Researcher: Which surface does this antibody Fv cover on its target, a HypC/HybG/HupF family hydrogenase formation chaperone from the Terrabacteria group?

Target: MCLGLPGRVVDVTPGTDLARVDVAGIVRDIDLGLLDGPFVPGDYVLIHSGFALERMTTEEARDALDVFAGGSVVGRDETSEGTTP

Starting Fv: VH: QVQLVQSGAEVKKPGASVKVSCKASGYTSTSYAIHWVRQAPGQGLEWMGYIIFAVGVTKYHQNFKDRVTMTRDTSISTAYMELSRLRSDDTAVYYCARLKNKDTRTPVFAYWGQGTTVTVSS VL: DIVMSQSPSSLSASVGDRVTITCKSSQSIYYEYSGKNYLAWYQQKPGKSPKLLIYWASTLESGVPDRFSGSGSGTDFTLTISSLQPEDFATYYCQQGYSGWTFGQGTKLEIK

Predicted starting complex, target first:
Amino acid sequence: MCLGLPGRVVDVTPGTDLARVDVAGIVRDIDLGLLDGPFVPGDYVLIHSGFALERMTTEEARDALDVFAGGSVVGRDETSEGTTP
Amino acid sequence: QVQLVQSGAEVKKPGASVKVSCKASGYTSTSYAIHWVRQAPGQGLEWMGYIIFAVGVTKYHQNFKDRVTMTRDTSISTAYMELSRLRSDDTAVYYCARLKNKDTRTPVFAYWGQGTTVTVSS
Amino acid sequence: DIVMSQSPSSLSASVGDRVTITCKSSQSIYYEYSGKNYLAWYQQKPGKSPKLLIYWASTLESGVPDRFSGSGSGTDFTLTISSLQPEDFATYYCQQGYSGWTFGQGTKLEIK
Repeated sequence: MCLGLPGRVVDVTPGTDLARVDVAGIVRDIDLGLLDGPFVPGDYVLIHSGFALERMTTEEARDALDVFAGGSVVGRDETSEGTTP
Repeated sequence: QVQLVQSGAEVKKPGASVKVSCKASGYTSTSYAIHWVRQAPGQGLEWMGYIIFAVGVTKYHQNFKDRVTMTRDTSISTAYMELSRLRSDDTAVYYCARLKNKDTRTPVFAYWGQGTTVTVSS
Repeated sequence: DIVMSQSPSSLSASVGDRVTITCKSSQSIYYEYSGKNYLAWYQQKPGKSPKLLIYWASTLESGVPDRFSGSGSGTDFTLTISSLQPEDFATYYCQQGYSGWTFGQGTKLEIK
């Protein structure tokens, strides 16, 4: 079972494998070098130990975030209270 | 306190394989990768690759990808590097190493094993 | 690979000397989002594993004497030992971590 966390790519710099990735609200430096590019802002990846292990679809990332956050939140309410509505 | 302890020196003939171990202690091994770096006599340091300990995912430098296999056993916090089809220019000290942090903001090796001397001679 | 070129290859110096070693990368290793240069310096004595001295080009690793300092940005970097001590005779390596991991060829510092 993979123990990674989903992350959303914020920015990518040419000439390096490094990217800024939003992981549960914290932007971290993540190495994308295991994966074939290109990456663009808004792409989702599964992260472990500072490395992106695989690409995720938007649906896969949403489902994983719902499990991580302990529930499903839709629309504005997804961000308002940090609780499952 | 972080420690990386490697297996002992090896003498091999050309064409053989060698498998070096690196036992980690003093930290949560499943939160980090283990890197391998070698050094031929009188030469500089050469990065070979890494293994992400928790999931066993590897990345190898292109110079070694045909001959190197990195594995690990999470139950004993031990990483392994196997180099096959050895030749005399593979004679080197092989180090395992760990990055300072588990993310890549400080991509530097703060912790090193003691090194394993591998001698390849006919 | 990003190539790291050190100079000189070797030098002889006396205790108390100021020593400067340079390292040049084949491309910039400055990461704009962190504001850091991903350049490290290591010391290695015969028969021993490398010891991290400096990371982010100029940040001293814990426990490293302050006679060691690093400077530079982008592609050009310098390690300085302000007053050489007997225990500083060793080989020094730079290393980039911007894209993969590569080391300079080393600079051997010998007692004159």

Modeller: It covers hydrophobic Leu18, Leu34, Phe51 and Leu53, acidic Asp17, Asp29 and Asp31, and nearby loop backbone. Target residues have no prefix, H: and L: mark the binder's heavy and light chains, and numbering is sequential along each chain. Every structure and binding effect here is computed, not measured.

Researcher: Is the H:S31D+H:A33S variant expected to keep, gain or lose binding?

Modeller: It is likely to gain binding, and both substitutions carry forward. H:Asp31 keeps serine's backbone hydrogen bond to Ser49, while H:Ser33, like alanine, only grazes the target. L:Tyr31 adds packing on Arg20, but these contacts offer no clear explanation.

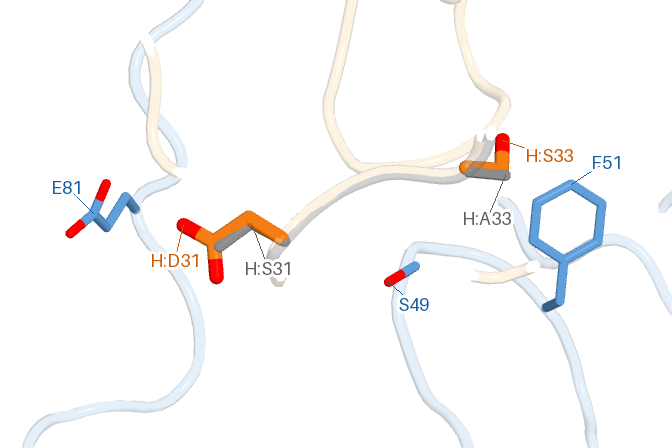
H:S31D+H:A33S near Ser49 and Phe51, with old side chains gray, new ones orange and target residues blue. The close-ups each come from a single predicted structure, whose polar contacts are dashed; some don't hold up in repeat predictions, and the text doesn't count them.

Researcher: Is H:Y32V+H:D103T expected to enhance or reduce affinity?

Modeller: It is expected to reduce it sharply. H:Tyr32 brushes Ser49 and H:Asp103 forms a salt bridge with Arg28, but the variant cannot be placed reliably, so the cause stays open.

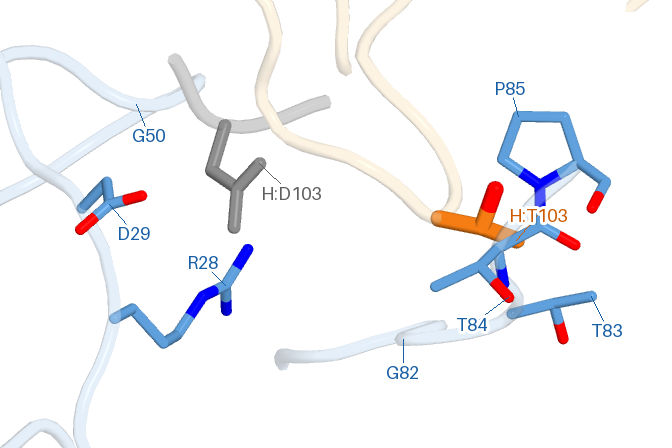
H:D103T overlaid on the earlier pose, near Arg28 and Asp29.

Researcher: True or false: H:T58L+H:R105T would boost affinity.

Modeller: False; predicted affinity stays level. Either residue at H:58 only skims Leu34, and H:Thr105 gives up arginine's faint contact with Asp29. Nearby hydrogen bonds rearrange without evident benefit, and neither substitution is kept.

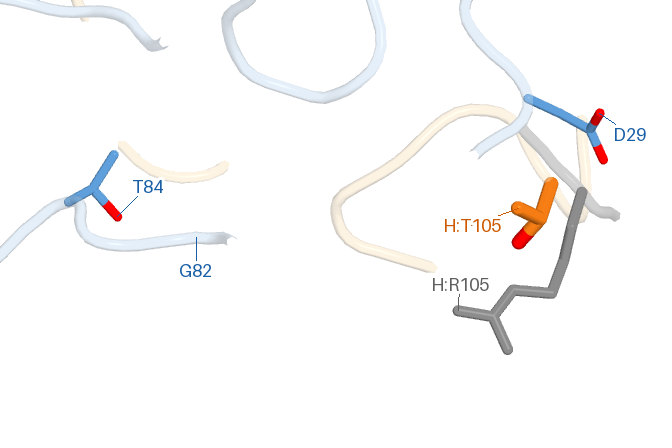
H:R105T near Asp29.

Researcher: Does H:T30N+H:K59A improve affinity?

Modeller: No, predicted affinity drops steeply, with no dependable pose. H:Thr30 hardly reaches His48 and Ser49, whereas H:Lys59 in CDR-H2 hydrogen-bonds to the Gly33 backbone and rests against Leu34. Alanine lacks that reach and amino group, a plausible but unisolated cause.

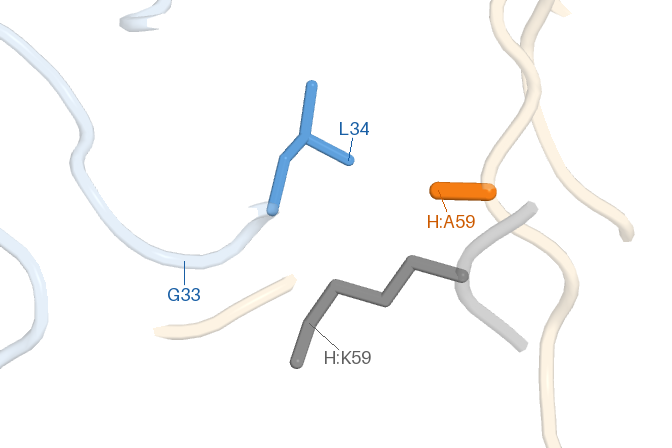
H:K59A near Gly33 and Leu34.

Researcher: H:S33F+L:Y31R would impair recognition. True?

Modeller: True, modelled recognition is severely impaired, and the pose is uncertain. Phenylalanine may crowd the space H:Ser33 occupies beside Ser49 and Phe51. Arginine replaces a CDR-L1 ring lying against Thr13, Thr16, Leu18 and Arg20, and might repel Arg20.

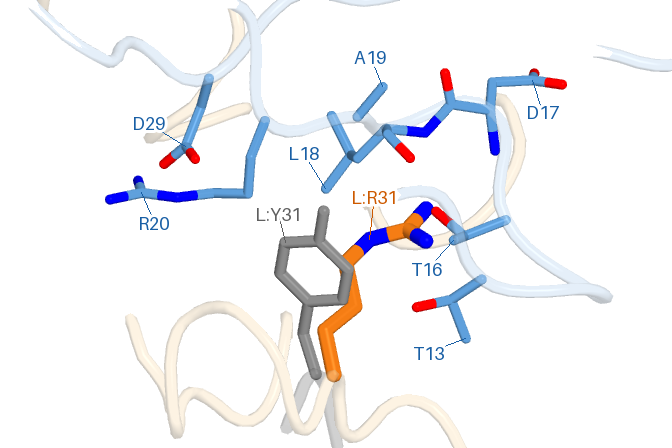
L:Y31R overlaid on the earlier pose, near Thr13, Thr16, Leu18 and Arg20.

Researcher: Should H:D103S+H:P107R keep, gain or lose binding?

Modeller: It is likely to gain a great deal, becoming the best design so far. In CDR-H3, H:Pro107 has no stable contact, whereas H:Arg107 forms salt bridges with Asp17 and Asp31 and lies against Leu18. L:Tyr98 and L:Gly100 also gain hydrogen bonds to Asp17. H:Ser103 surrenders the Arg28 salt bridge, but placing a positive charge between two carboxylates probably outweighs that.

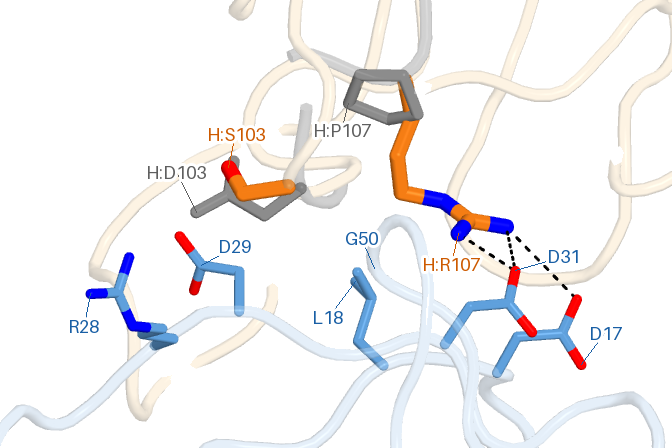
H:D103S+H:P107R near Asp17, Leu18, Arg28 and Asp31.

Researcher: Is H:I52F+H:K102Y affinity-enhancing or affinity-reducing?

Modeller: It is expected to be neither, and is set aside. H:Phe52 extends isoleucine's Phe51 contact to His48, Ser49 and Leu53. H:Tyr102 packs against Ser49, which lysine only grazes, and hydrogen-bonds to the Asp77 backbone. H:Ser33 and H:Thr104 lose their Phe51 packing, perhaps cancelling those gains.

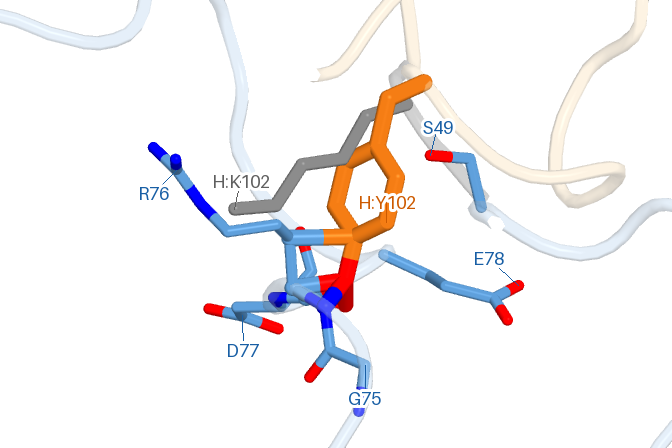
H:K102Y near Ser49 and Asp77, with the old binder overlaid on the new pose.

Researcher: True or false: H:K59Y+L:Y33F would raise affinity.

Modeller: False; computed affinity falls heavily, and no trustworthy pose emerges. Tyrosine may be unable to reproduce H:Lys59's bond to the Gly33 backbone. L:Tyr33, which rests on Asp11 and Arg20, loses a hydroxyl suited to such polar neighbours. Either could matter.

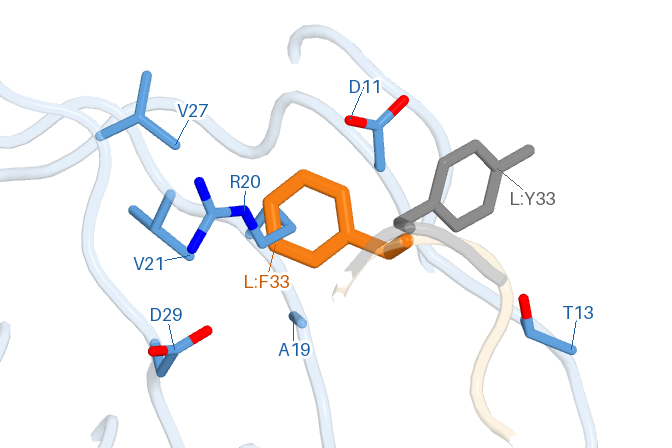
L:Y33F overlaid on the earlier pose, near Asp11 and Arg20.

Researcher: Does H:R107S+L:Y98F improve affinity?

Modeller: No, predicted affinity drops greatly. H:Ser107 loses both salt bridges and scarcely reaches Leu18. L:Phe98 retains tyrosine's Thr16 contacts but loses the backbone bond to Asp17. The missing charge pairing seems the likelier cause.

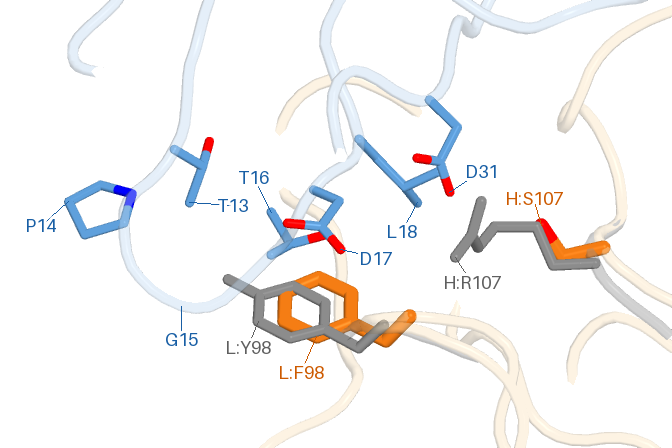
H:R107S+L:Y98F near Thr16, Asp17, Leu18 and Asp31.

Researcher: L:Y31Q+L:S99Y would impair recognition. True?

Modeller: Not true; predicted recognition holds steady, and the best design so far stands. L:Gln31 exchanges tyrosine's packing and its bond to the Asp11 backbone for a hydrogen bond to Thr13. L:Tyr99 settles against Thr16 and Asp17, which serine only brushes, possibly compensating.

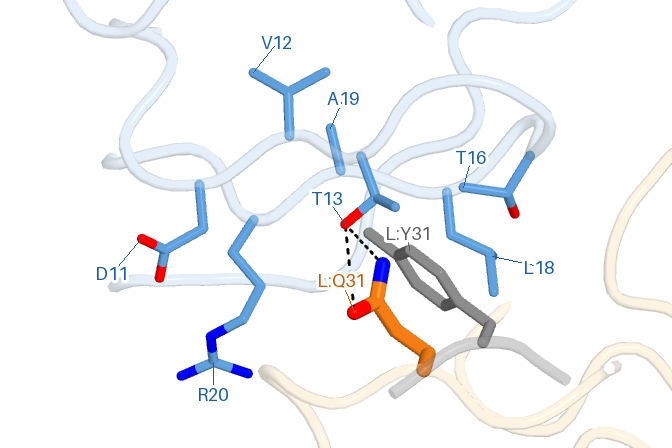
L:Y31Q near Asp11, Thr13 and Leu18.

Researcher: Is H:H35V+L:Y31N expected to keep, gain or lose binding?

Modeller: It is likely to lose binding. L:Asn31 drops the Asp11 bond and only skims Thr13, Thr16 and Leu18, while H:Val35 loses histidine's light touch on Phe51. H:Ser33 also stops packing there. The smaller side chains may leave both patches poorly covered.

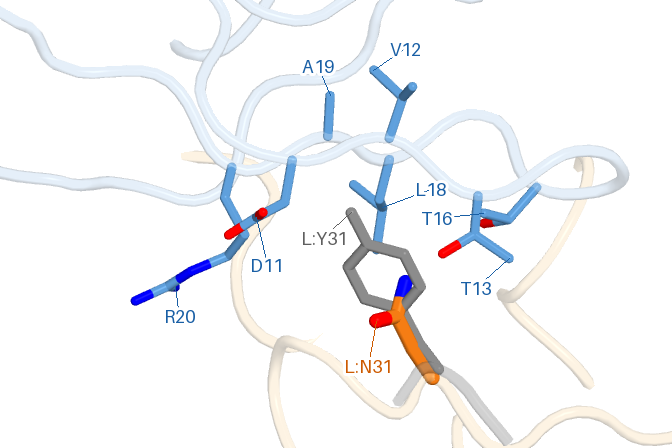
L:Y31N near Thr13, Thr16 and Leu18.

Researcher: Should H:S103D+H:T104S enhance or reduce affinity?

Modeller: It is expected to enhance it, and both substitutions carry forward. H:Ser104 keeps threonine's bond to the Gly50 backbone, trades packing on Asp31, Gly50 and Phe51 for Asp29 and Ile30, and pairs backbone to backbone with Asp29. That pairing may outweigh two like-charge approaches: H:Asp103 near Asp29, which serine only grazes, and H:Arg105 near Arg28.

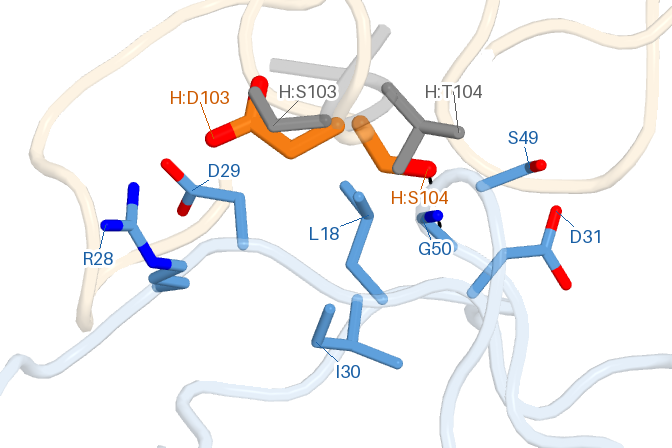
H:S103D+H:T104S near Arg28, Asp29, Ile30 and Gly50.

Researcher: True or false: L:Y38T+L:G100Q would boost affinity.

Modeller: False; modelled affinity stays level, and neither is retained. L:Thr38 loses most of tyrosine's contact with Leu18. L:Gln100 keeps glycine's hydrogen bond to Asp17, which uses the binder's backbone and so may tolerate a side chain.

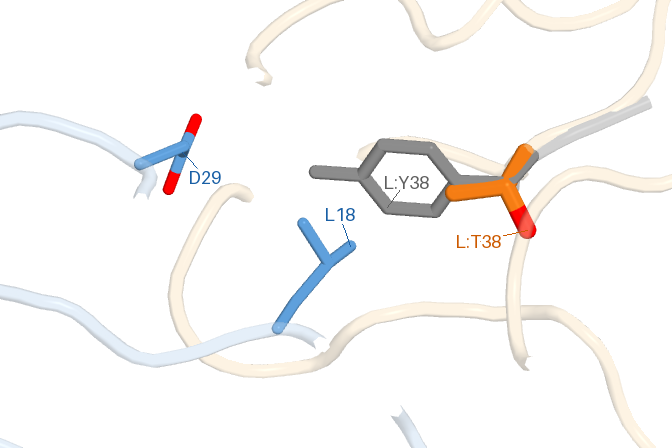
L:Y38T near Leu18 and Asp29.

Researcher: Does H:V55M+H:R107L improve affinity?

Modeller: No, predicted affinity plunges, and the variant has no reliable placement. Leucine cannot replace arginine's salt bridges to Asp17 and Asp31, which fits the loss with serine there. Methionine might also disturb H:Val55's fit against Leu53.

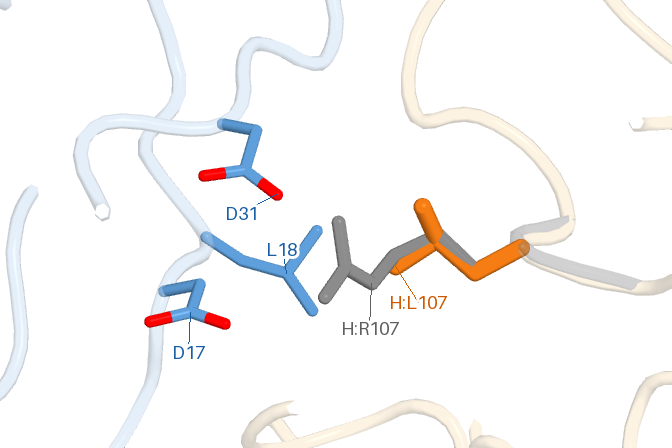
H:R107L overlaid on the earlier pose, near Asp17, Leu18 and Asp31.

Researcher: H:Y50N+H:D103G would impair recognition. True?

Modeller: True, recognition is predicted to suffer. H:Asn50 hardly reaches Leu34 and Phe51, which tyrosine's ring covers. H:Gly103 removes the like charge near Asp29 and gains a backbone bond to Ser49, while H:Lys102 loses its own to Gly50. Lost hydrophobic packing plausibly dominates.

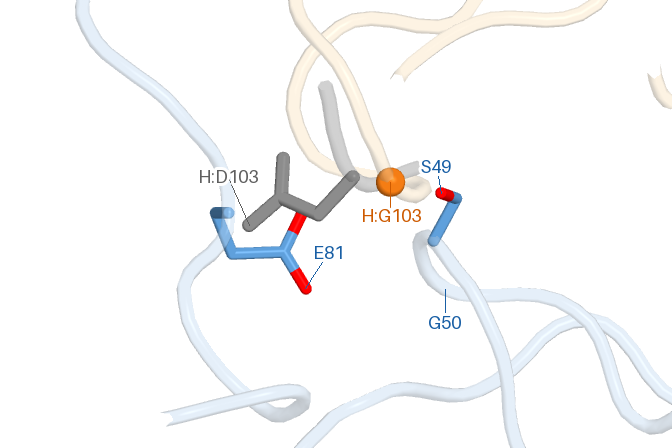
H:D103G near Ser49 and Gly50, with the old binder overlaid on the new pose.

Researcher: Which design ranks best overall?

Modeller: The one carrying H:S31D+H:A33S+H:T104S+H:P107R, with H:103 back at aspartate. Its predicted binding is far better than the starting design's, and its interface is confidently modelled.

Its sequence: VH: QVQLVQSGAEVKKPGASVKVSCKASGYTSTDYSIHWVRQAPGQGLEWMGYIIFAVGVTKYHQNFKDRVTMTRDTSISTAYMELSRLRSDDTAVYYCARLKNKDSRTRVFAYWGQGTTVTVSS VL: DIVMSQSPSSLSASVGDRVTITCKSSQSIYYEYSGKNYLAWYQQKPGKSPKLLIYWASTLESGVPDRFSGSGSGTDFTLTISSLQPEDFATYYCQQGYSGWTFGQGTKLEIK

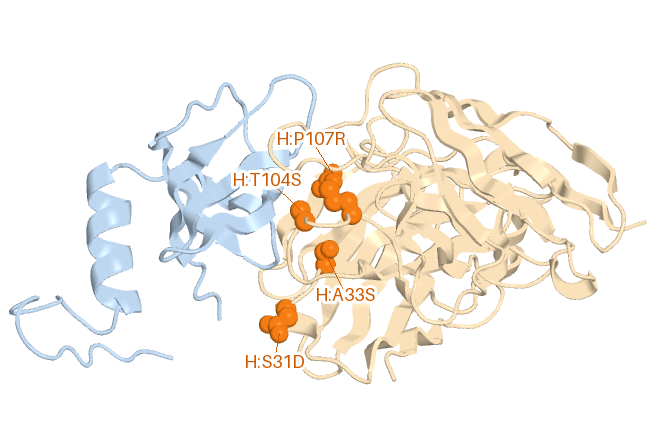
The whole final complex, with the target pale blue, the binder pale orange and side chains differing from the start as orange spheres.

Researcher: What does this target want from a binder?

Modeller: The predictions most clearly favor arginine at H:107, pairing with Asp17 and Asp31. They also favor a small serine at H:104 beside the Asp29 backbone, an aromatic ring at H:50 over Leu34 and Phe51, and lysine at H:59 reaching Gly33. Tyrosine suits L:31, although glutamine is tolerated alongside L:Tyr99.

They disfavor serine or leucine at H:107, alanine or tyrosine at H:59, asparagine at H:50, arginine or asparagine at L:31, possibly bulk at H:33, and H:Y32V+H:D103T. Larger rings at H:52 and H:102 bring no net gain. Because every variant pairs two substitutions, each single-position preference remains an inference.